The target is a CZB domain-containing protein from Sulfurimonadaceae: MFKANGYKTVFRQEVHTEFASEKECRLGKWYDNGIGYEKFSKCPSYTKMAAPHKEVHESIKKAVECVEKGTCTQESQNVMTYFNQAEEASKHVIEILTQLLKEEKNLRHSL

The starting design was a 93-residue minibinder: SRRARREEERLRLELRILAYRAMVRRSPIIRKEIRALAEIAKRTGDDEWASEMYEELEEEIRLARDFWKRILADLPRERKALRSERKRWWRRD

The predicted pose of the binder on its target:
């Protein structure tokens, strides 16, 4: 998971040279062209997922910038703020996915 | 110099405190989210994604064990309190 890689980067103080975009991660592929698109794209909440999903990726990328710069102790409050933003956005992603399960069930019953 | 060595040791301790704060607050949340994603993958018939999420869960557990091993080694005078916190921390999962 992208968040886990961000936490590992700070925890281990290891430079991580590749952070996938929200379109390249497993959830992004599921959303754009995968089973998620096939099963849930007609659900009312489907398009709501893109913004918080992007926010997770952007917040984690910002949080880990200090590792390459060697500044994490100086920027520790900023790092924690970005991790908090990622957690709030991630909570929204999970809530939307849970809602999509409900909406898909309702659509099946109405057909 | 001695001043440079003391400053380096202090910075290393601050980095470990940052890691501690991140792990204590974030790892249970990450595990809950990985389990939620695995459940969604299973319900949609995406067995490959579900398998990937269980592998991620195992890695997160390994990271948490490594974190506790390192922090107990780094703070020997706090070991009794940290062991109690570790027990409570795992129960929240």
């Amino acid at each position: 998971m992208f968040k886990a890689n961000g936490y590992k980067t700070v925890f281990r103080q290891e430079v991580h040279t590749e952070f996938a975009s929200e379109k390249e991660c497993r959830l992004g592929k599921w959303y754009d062209n995968g089973i998620g698109y096939e099963k849930f794209s007609k659900c009312p909440s489907y398009t709501k997922m893109a913004a918080p999903h992007k926010e997770v990726h952007e917040s984690i990328k910002k949080a880990v910038e200090c590792v390459e710069k060697g500044t994490c102790t100086q920027e520790s409050q900023n790092v924690m703020t970005y991790f908090n933003q990622a957690e709030e956005a991630s909570k929204h992603v999970i809530e939307i996915l849970t809602q999509l399960l409900k909406e898909e069930k309702n659509l099946r019953h109405s057909l | 110099s001695r001043r440079a060595r003391r400053e380096e040791e202090r910075l290393r301790l601050e980095l470990r405190i940052l890691a501690y704060r991140a792990m204590v607050r974030r790892s249970p949340i990450i595990r809950k989210e990985i389990r939620a994603l695995a459940e969604i993958a299973k319900r949609t018939g995406d067995d490959e994604w579900a398998s990937e999420m269980y592998e991620e869960l195992e890695e997160e557990i390994r990271l948490a064990r490594d974190f506790w091993k390192r922090i107990l080694a780094d703070l020997p005078r706090e070991r009794k309190a940290l062991r109690s916190e570790r027990k409570r921390w795992w129960r929240r999962d």

The site was mostly helical. On the target, Tyr7, Val10, Phe11 and Met80 offered a hydrophobic surface, while Trp30, Phe40, Ile94, Leu97 and Leu101 formed another, with charged residues such as Lys3 and Arg26 nearby. The binder approached with two helices and their connecting loop.

All structures were computed, and each change in binding reflects how a prediction model rated that variant's interface, not a measurement. Every mutation was made in the binder and judged against the incumbent, the best design so far.

## Trial 1

Asp46→Phe made predicted affinity much lower. The loop aspartate had formed a salt bridge with target Arg26 and rested against Ile35. The variant could not be placed reliably, so its contacts are unknown, but a bulky nonpolar ring may fit this position poorly.

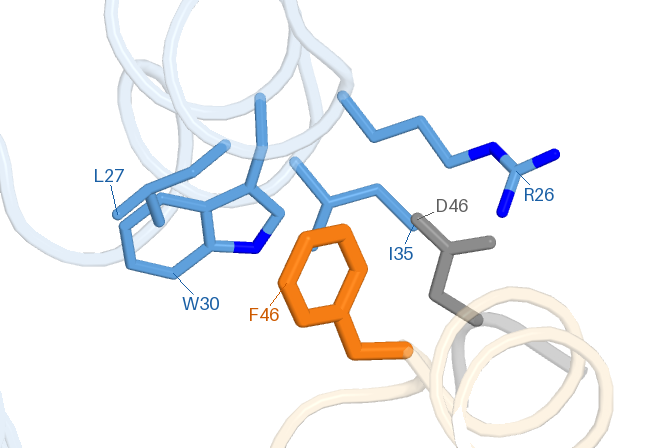
Asp46→Phe near target Arg26, Trp30 and Ile35, with the old side chain gray, the new one orange and target residues blue. Throughout, dashed lines are the polar contacts of just the one model drawn; the text follows the consensus of the predictions, so the two can differ.

## Trial 2

With Glu33→Lys + Ala36→Val + Arg43→Ser, computed binding went down. Glu33 had paired with target Lys3, Ala36 had touched Ile94, and Arg43 had grazed Leu101. Reversing the charge beside Lys3 is a plausible cause, but with three mutations and an uncertain pose, none could be singled out.

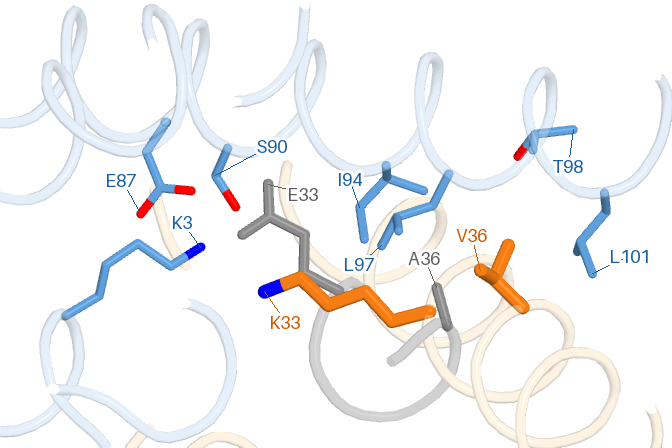
Glu33→Lys and Ala36→Val near target Lys3, Glu87 and Ile94.

## Trial 3

Leu15→Phe + Trp49→Leu was expected to enhance affinity greatly, and became the incumbent. Phe15 kept target Cys72 and Thr73 while trading Gln13 for Phe11 and Ser76, suggesting that the ring covered this patch better. Leu49 stayed against target Arg26 and Trp30 but left Leu27. The pair shared the credit.

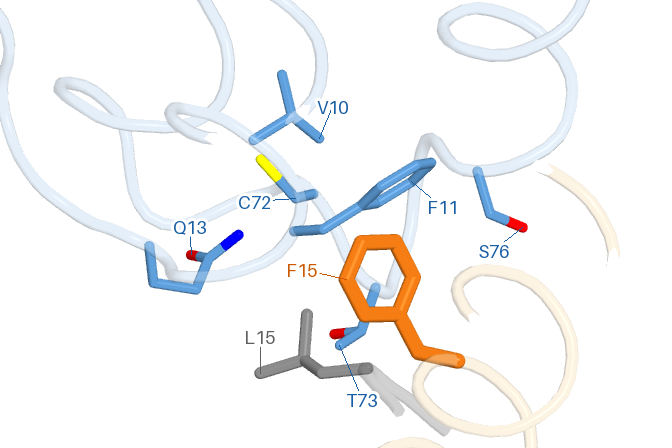
Leu15→Phe among target Val10, Phe11, Cys72, Thr73 and Ser76.

## Trial 4

Predicted affinity rose again with Met23→Phe + Val24→Ala + Phe67→Met, and all three were carried forward. Met23 had touched target Tyr7 and Phe11, whereas Phe23 met only Tyr7, perhaps benefiting from ring-to-ring packing. Met67 retained the contact with target Phe11, and position 24 had no lasting contact in either form.

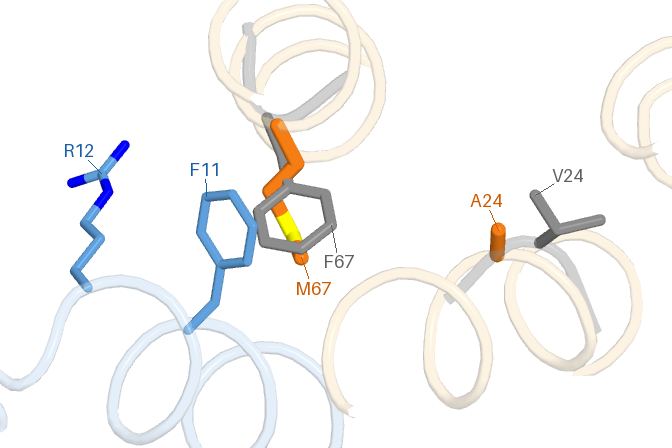
Phe67→Met and Val24→Ala, shown with target Phe11 and Arg12.

## Trial 5

Leu11→Glu left computed binding about level, so the incumbent stayed. Leucine had packed against target Thr73, which glutamate only brushed. That contact apparently contributed little.

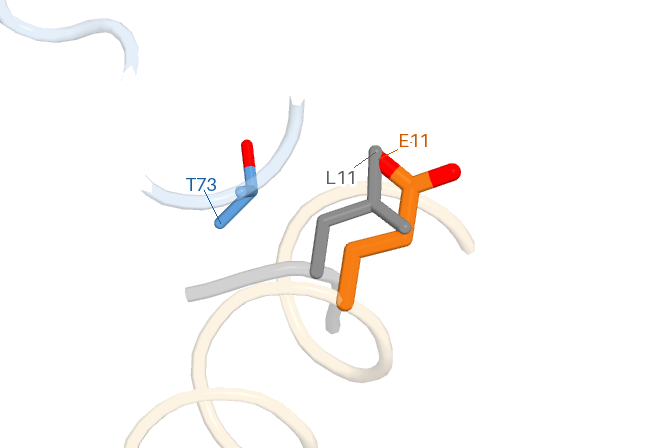
Leu11→Glu beside target Thr73.

## Trial 6

Phe23→Trp + Asp46→Ala was expected to reduce affinity sharply and was discarded. Trp23 still met target Tyr7, but binder Arg16, Ala19 and Tyr20 lost target Phe11, as though the larger ring had displaced the helix. Ala46 still touched target Trp30 but lacked the aspartate's hydrogen bond to it, its salt bridge to Arg26 and its contact with Ile35. Either mutation could have been responsible.

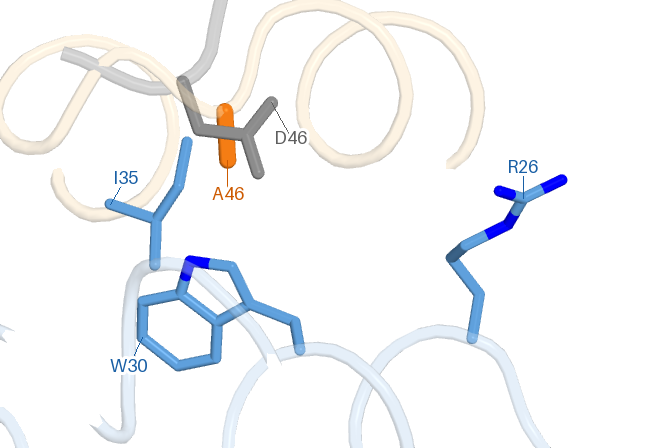
Asp46→Ala near target Arg26, Trp30 and Ile35.

## Trial 7

Computed binding fell steeply with Glu56→Leu + Arg70→Val, and neither was kept. Leu56 packed against target Met1, which the glutamate had hardly reached. Val70 retained target Phe11 but lost Arg12. Extra hydrophobic contact and the removal of a like-charge pairing might have been expected to help, so the contacts do not readily explain this result.

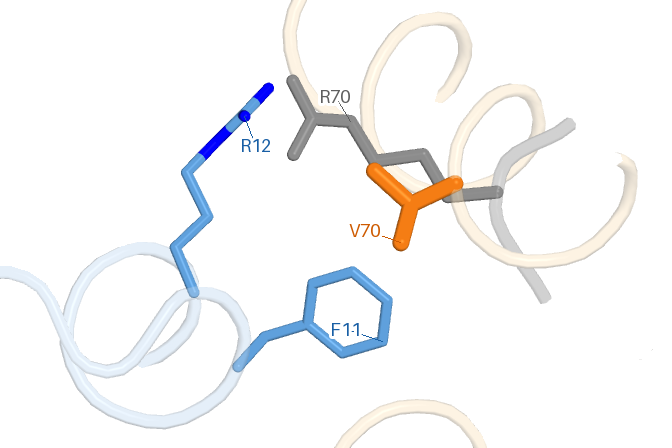
Arg70→Val beside target Phe11 and Arg12.

## Trial 8

After Glu52→Asp, predicted affinity was essentially unchanged, and Glu52 remained. The shorter acid gave up packing against target Arg26 but preserved the salt bridge, so side-chain length seemed unimportant here.

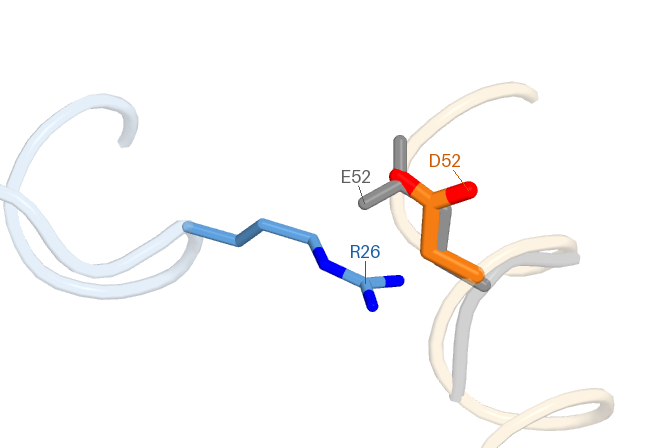
Glu52→Asp beside target Arg26.

## Trial 9

Asp46→Asn had no appreciable effect on computed binding and was not adopted. Asparagine still touched target Trp30, although the hydrogen bond to it, the Arg26 salt bridge and the Ile35 contact disappeared. The charge was therefore apparently dispensable. Considered alongside phenylalanine and alanine, this suggests that a compact polar residue suits the loop, though alanine was never tested alone.

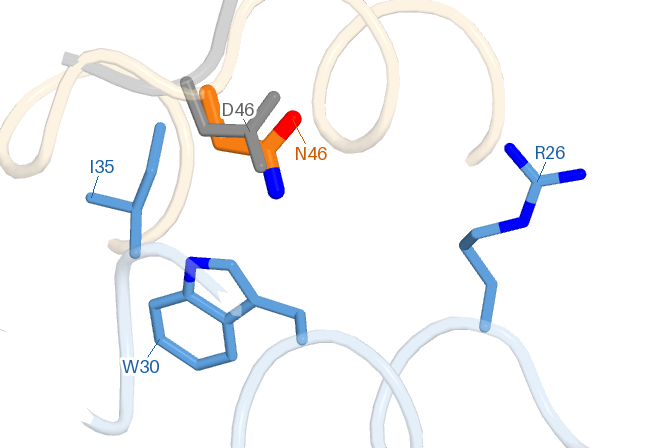
Asp46→Asn near target Arg26, Trp30 and Ile35.

## Trial 10

Arg43→Tyr gave higher predicted affinity and joined the incumbent. Both residues packed against target Leu101, but tyrosine also hydrogen-bonded to Glu104 and Arg108. A ring tipped with a hydroxyl probably suits this boundary between nonpolar and charged surface. Nearby, binder Ile40 gained target Phe40, and binder Thr44 formed a hydrogen bond to target Trp30.

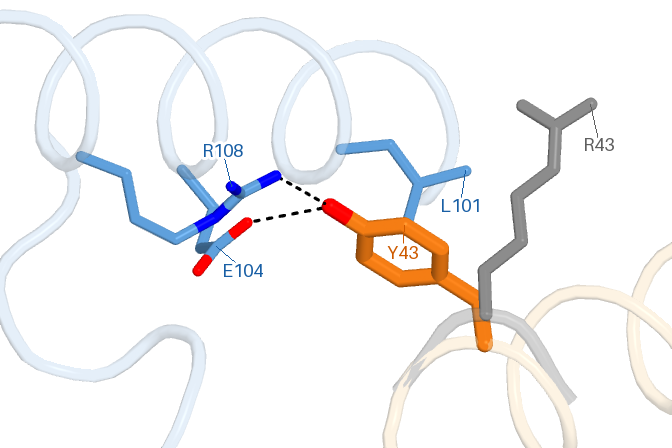
Arg43→Tyr near target Leu101, Glu104 and Arg108.

## Trial 11

Phe23→Val sent computed binding far down, so Phe23 stayed. Valine still reached target Tyr7, but binder Arg16 and Ala19 lost target Phe11, much as in the variant carrying Trp23. Phenylalanine may have the right size and shape to seat this stretch of helix.

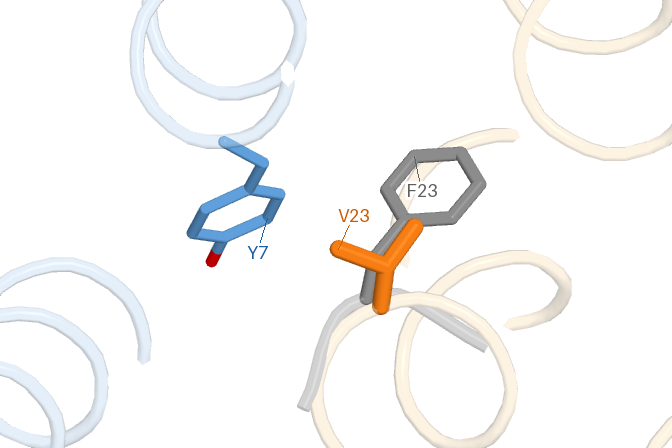
Phe23→Val beside target Tyr7.

## Trial 12

Ile40→Leu + Thr44→Met + Leu49→Phe was expected to reduce affinity and was set aside. Leu40 lost target Leu97. Met44 reached target Ile35 but gave up the hydrogen bond to Trp30, while Phe49 added Leu27. Binder Tyr43 also lost its bond to target Glu104. The added bulk may have disturbed the fit, although no single mutation could be blamed.

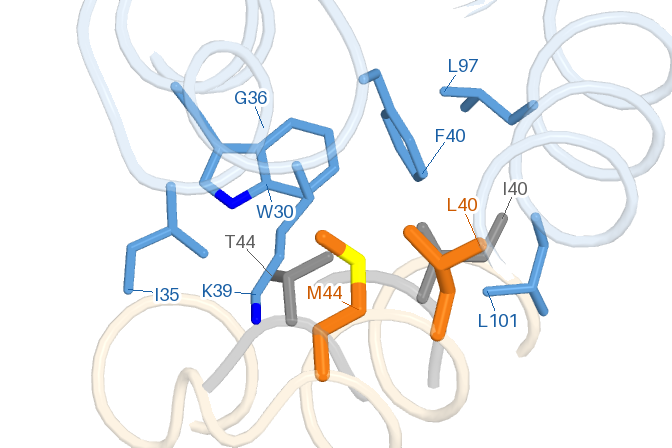
Thr44→Met and Ile40→Leu among target Trp30, Ile35, Phe40 and Leu97.

## Trial 13

Predicted affinity was lower with the reversion Phe15→Leu, and the incumbent stood. Leucine kept target Val10 and Cys72 but exchanged Ser76 and Met80 for Gln13 and Thr73. This isolated a benefit of Phe15, probably its reach toward hydrophobic Met80.

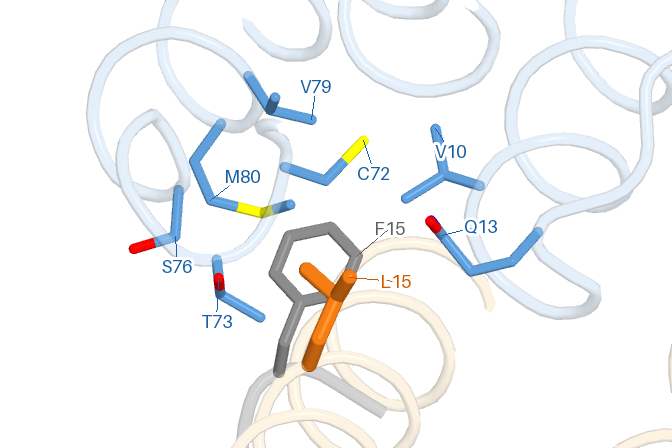
Phe15→Leu among target Val10, Gln13, Cys72, Ser76 and Met80.

## Trial 14

Glu59→Gly made little difference to computed binding and was not retained. Glu59 had paired with target Lys8 in the starting design, but by now neither it nor its replacement made a steady contact.

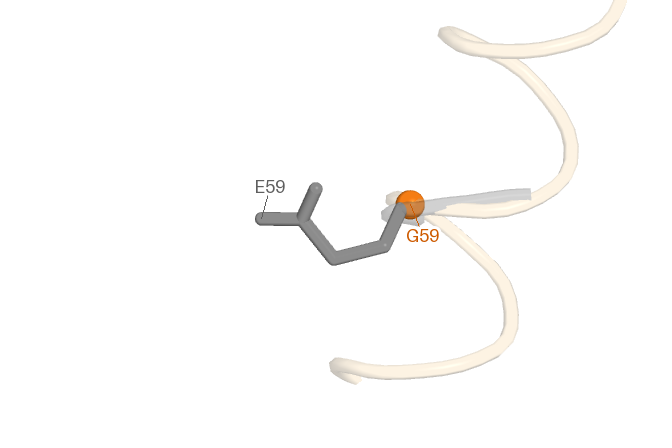
Glu59→Gly, with no target residue close enough to be drawn.

## Trial 15

With Phe15→Leu + Ala19→Ile, predicted affinity held roughly steady, leaving the incumbent in place. Leu15 touched only target Cys72 and Thr73, losing Val10, Ser76 and Met80. Ile19, however, extended beyond alanine's contact with target Phe11 to Tyr7 and Val10. Since Leu15 alone had been unfavorable, isoleucine apparently compensated from one helical turn away.

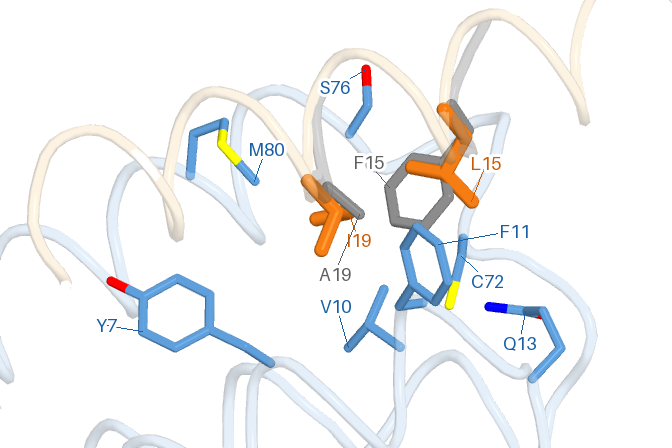
Phe15→Leu and Ala19→Ile near target Tyr7, Val10, Phe11 and Cys72.

## Trial 16

Glu33→Lys + Ile40→Tyr lowered computed binding greatly and was rejected. Lys33 gained a salt bridge with target Glu87 but now faced Lys3 with like charge. Tyr40 kept isoleucine's partners and added a hydrogen bond to target Trp30. Yet the binder shifted, and its Arg16, Tyr20 and Ile30 lost contacts with target Phe11 or Tyr7. Repulsion, crowding or both may have moved it.

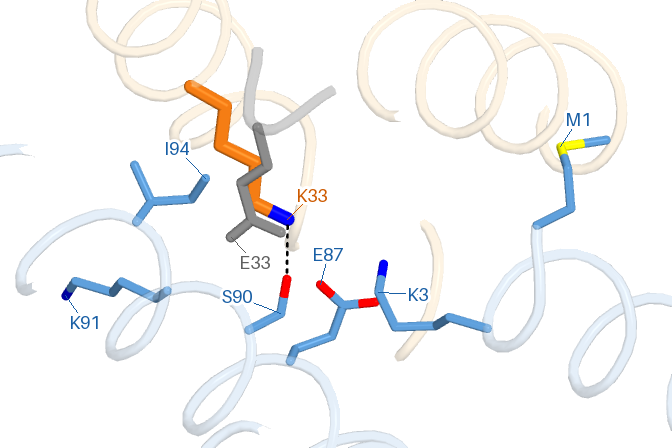
Glu33→Lys near target Lys3, Glu87, Ser90 and Ile94.

## The final design

The best design came from trial 10 and carried Leu15→Phe + Met23→Phe + Val24→Ala + Arg43→Tyr + Trp49→Leu + Phe67→Met. Its interface was confidently modelled, and its predicted affinity was far higher than the start's.

Final sequence: SRRARREEERLRLEFRILAYRAFARRSPIIRKEIRALAEIAKYTGDDELASEMYEELEEEIRLARDMWKRILADLPRERKALRSERKRWWRRD

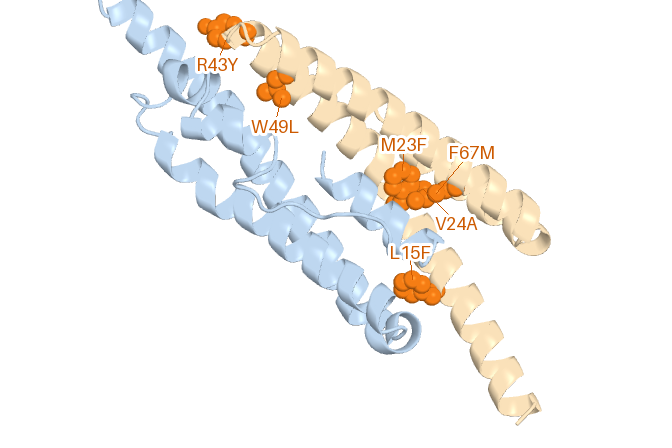
The final complex, with the target pale blue, the binder pale orange and side chains that differ from the start as orange spheres.

## What this target wants

The predictions favor close hydrophobic coverage of target Tyr7, Val10, Phe11 and Met80. On the binder, that meant phenylalanine at 23 and either phenylalanine at 15 or Leu15 supported by Ile19. Toward the loop, they favor tyrosine at 43, spanning target Leu101, Glu104 and Arg108, and a compact polar residue at 46. Binder Glu33, Ile40, Thr44, Leu49, Glu56 and Arg70 seem worth keeping, though they were changed only in combinations. Positions 11, 52 and 59 tolerated the substitutions tried.

The predictions argue against valine at 23 and phenylalanine at 46 and, less certainly, against lysine at 33 or added bulk around target Trp30. New local contacts did not ensure higher computed affinity, and several of the largest predicted losses came with the binder's first helix losing contact with target Phe11.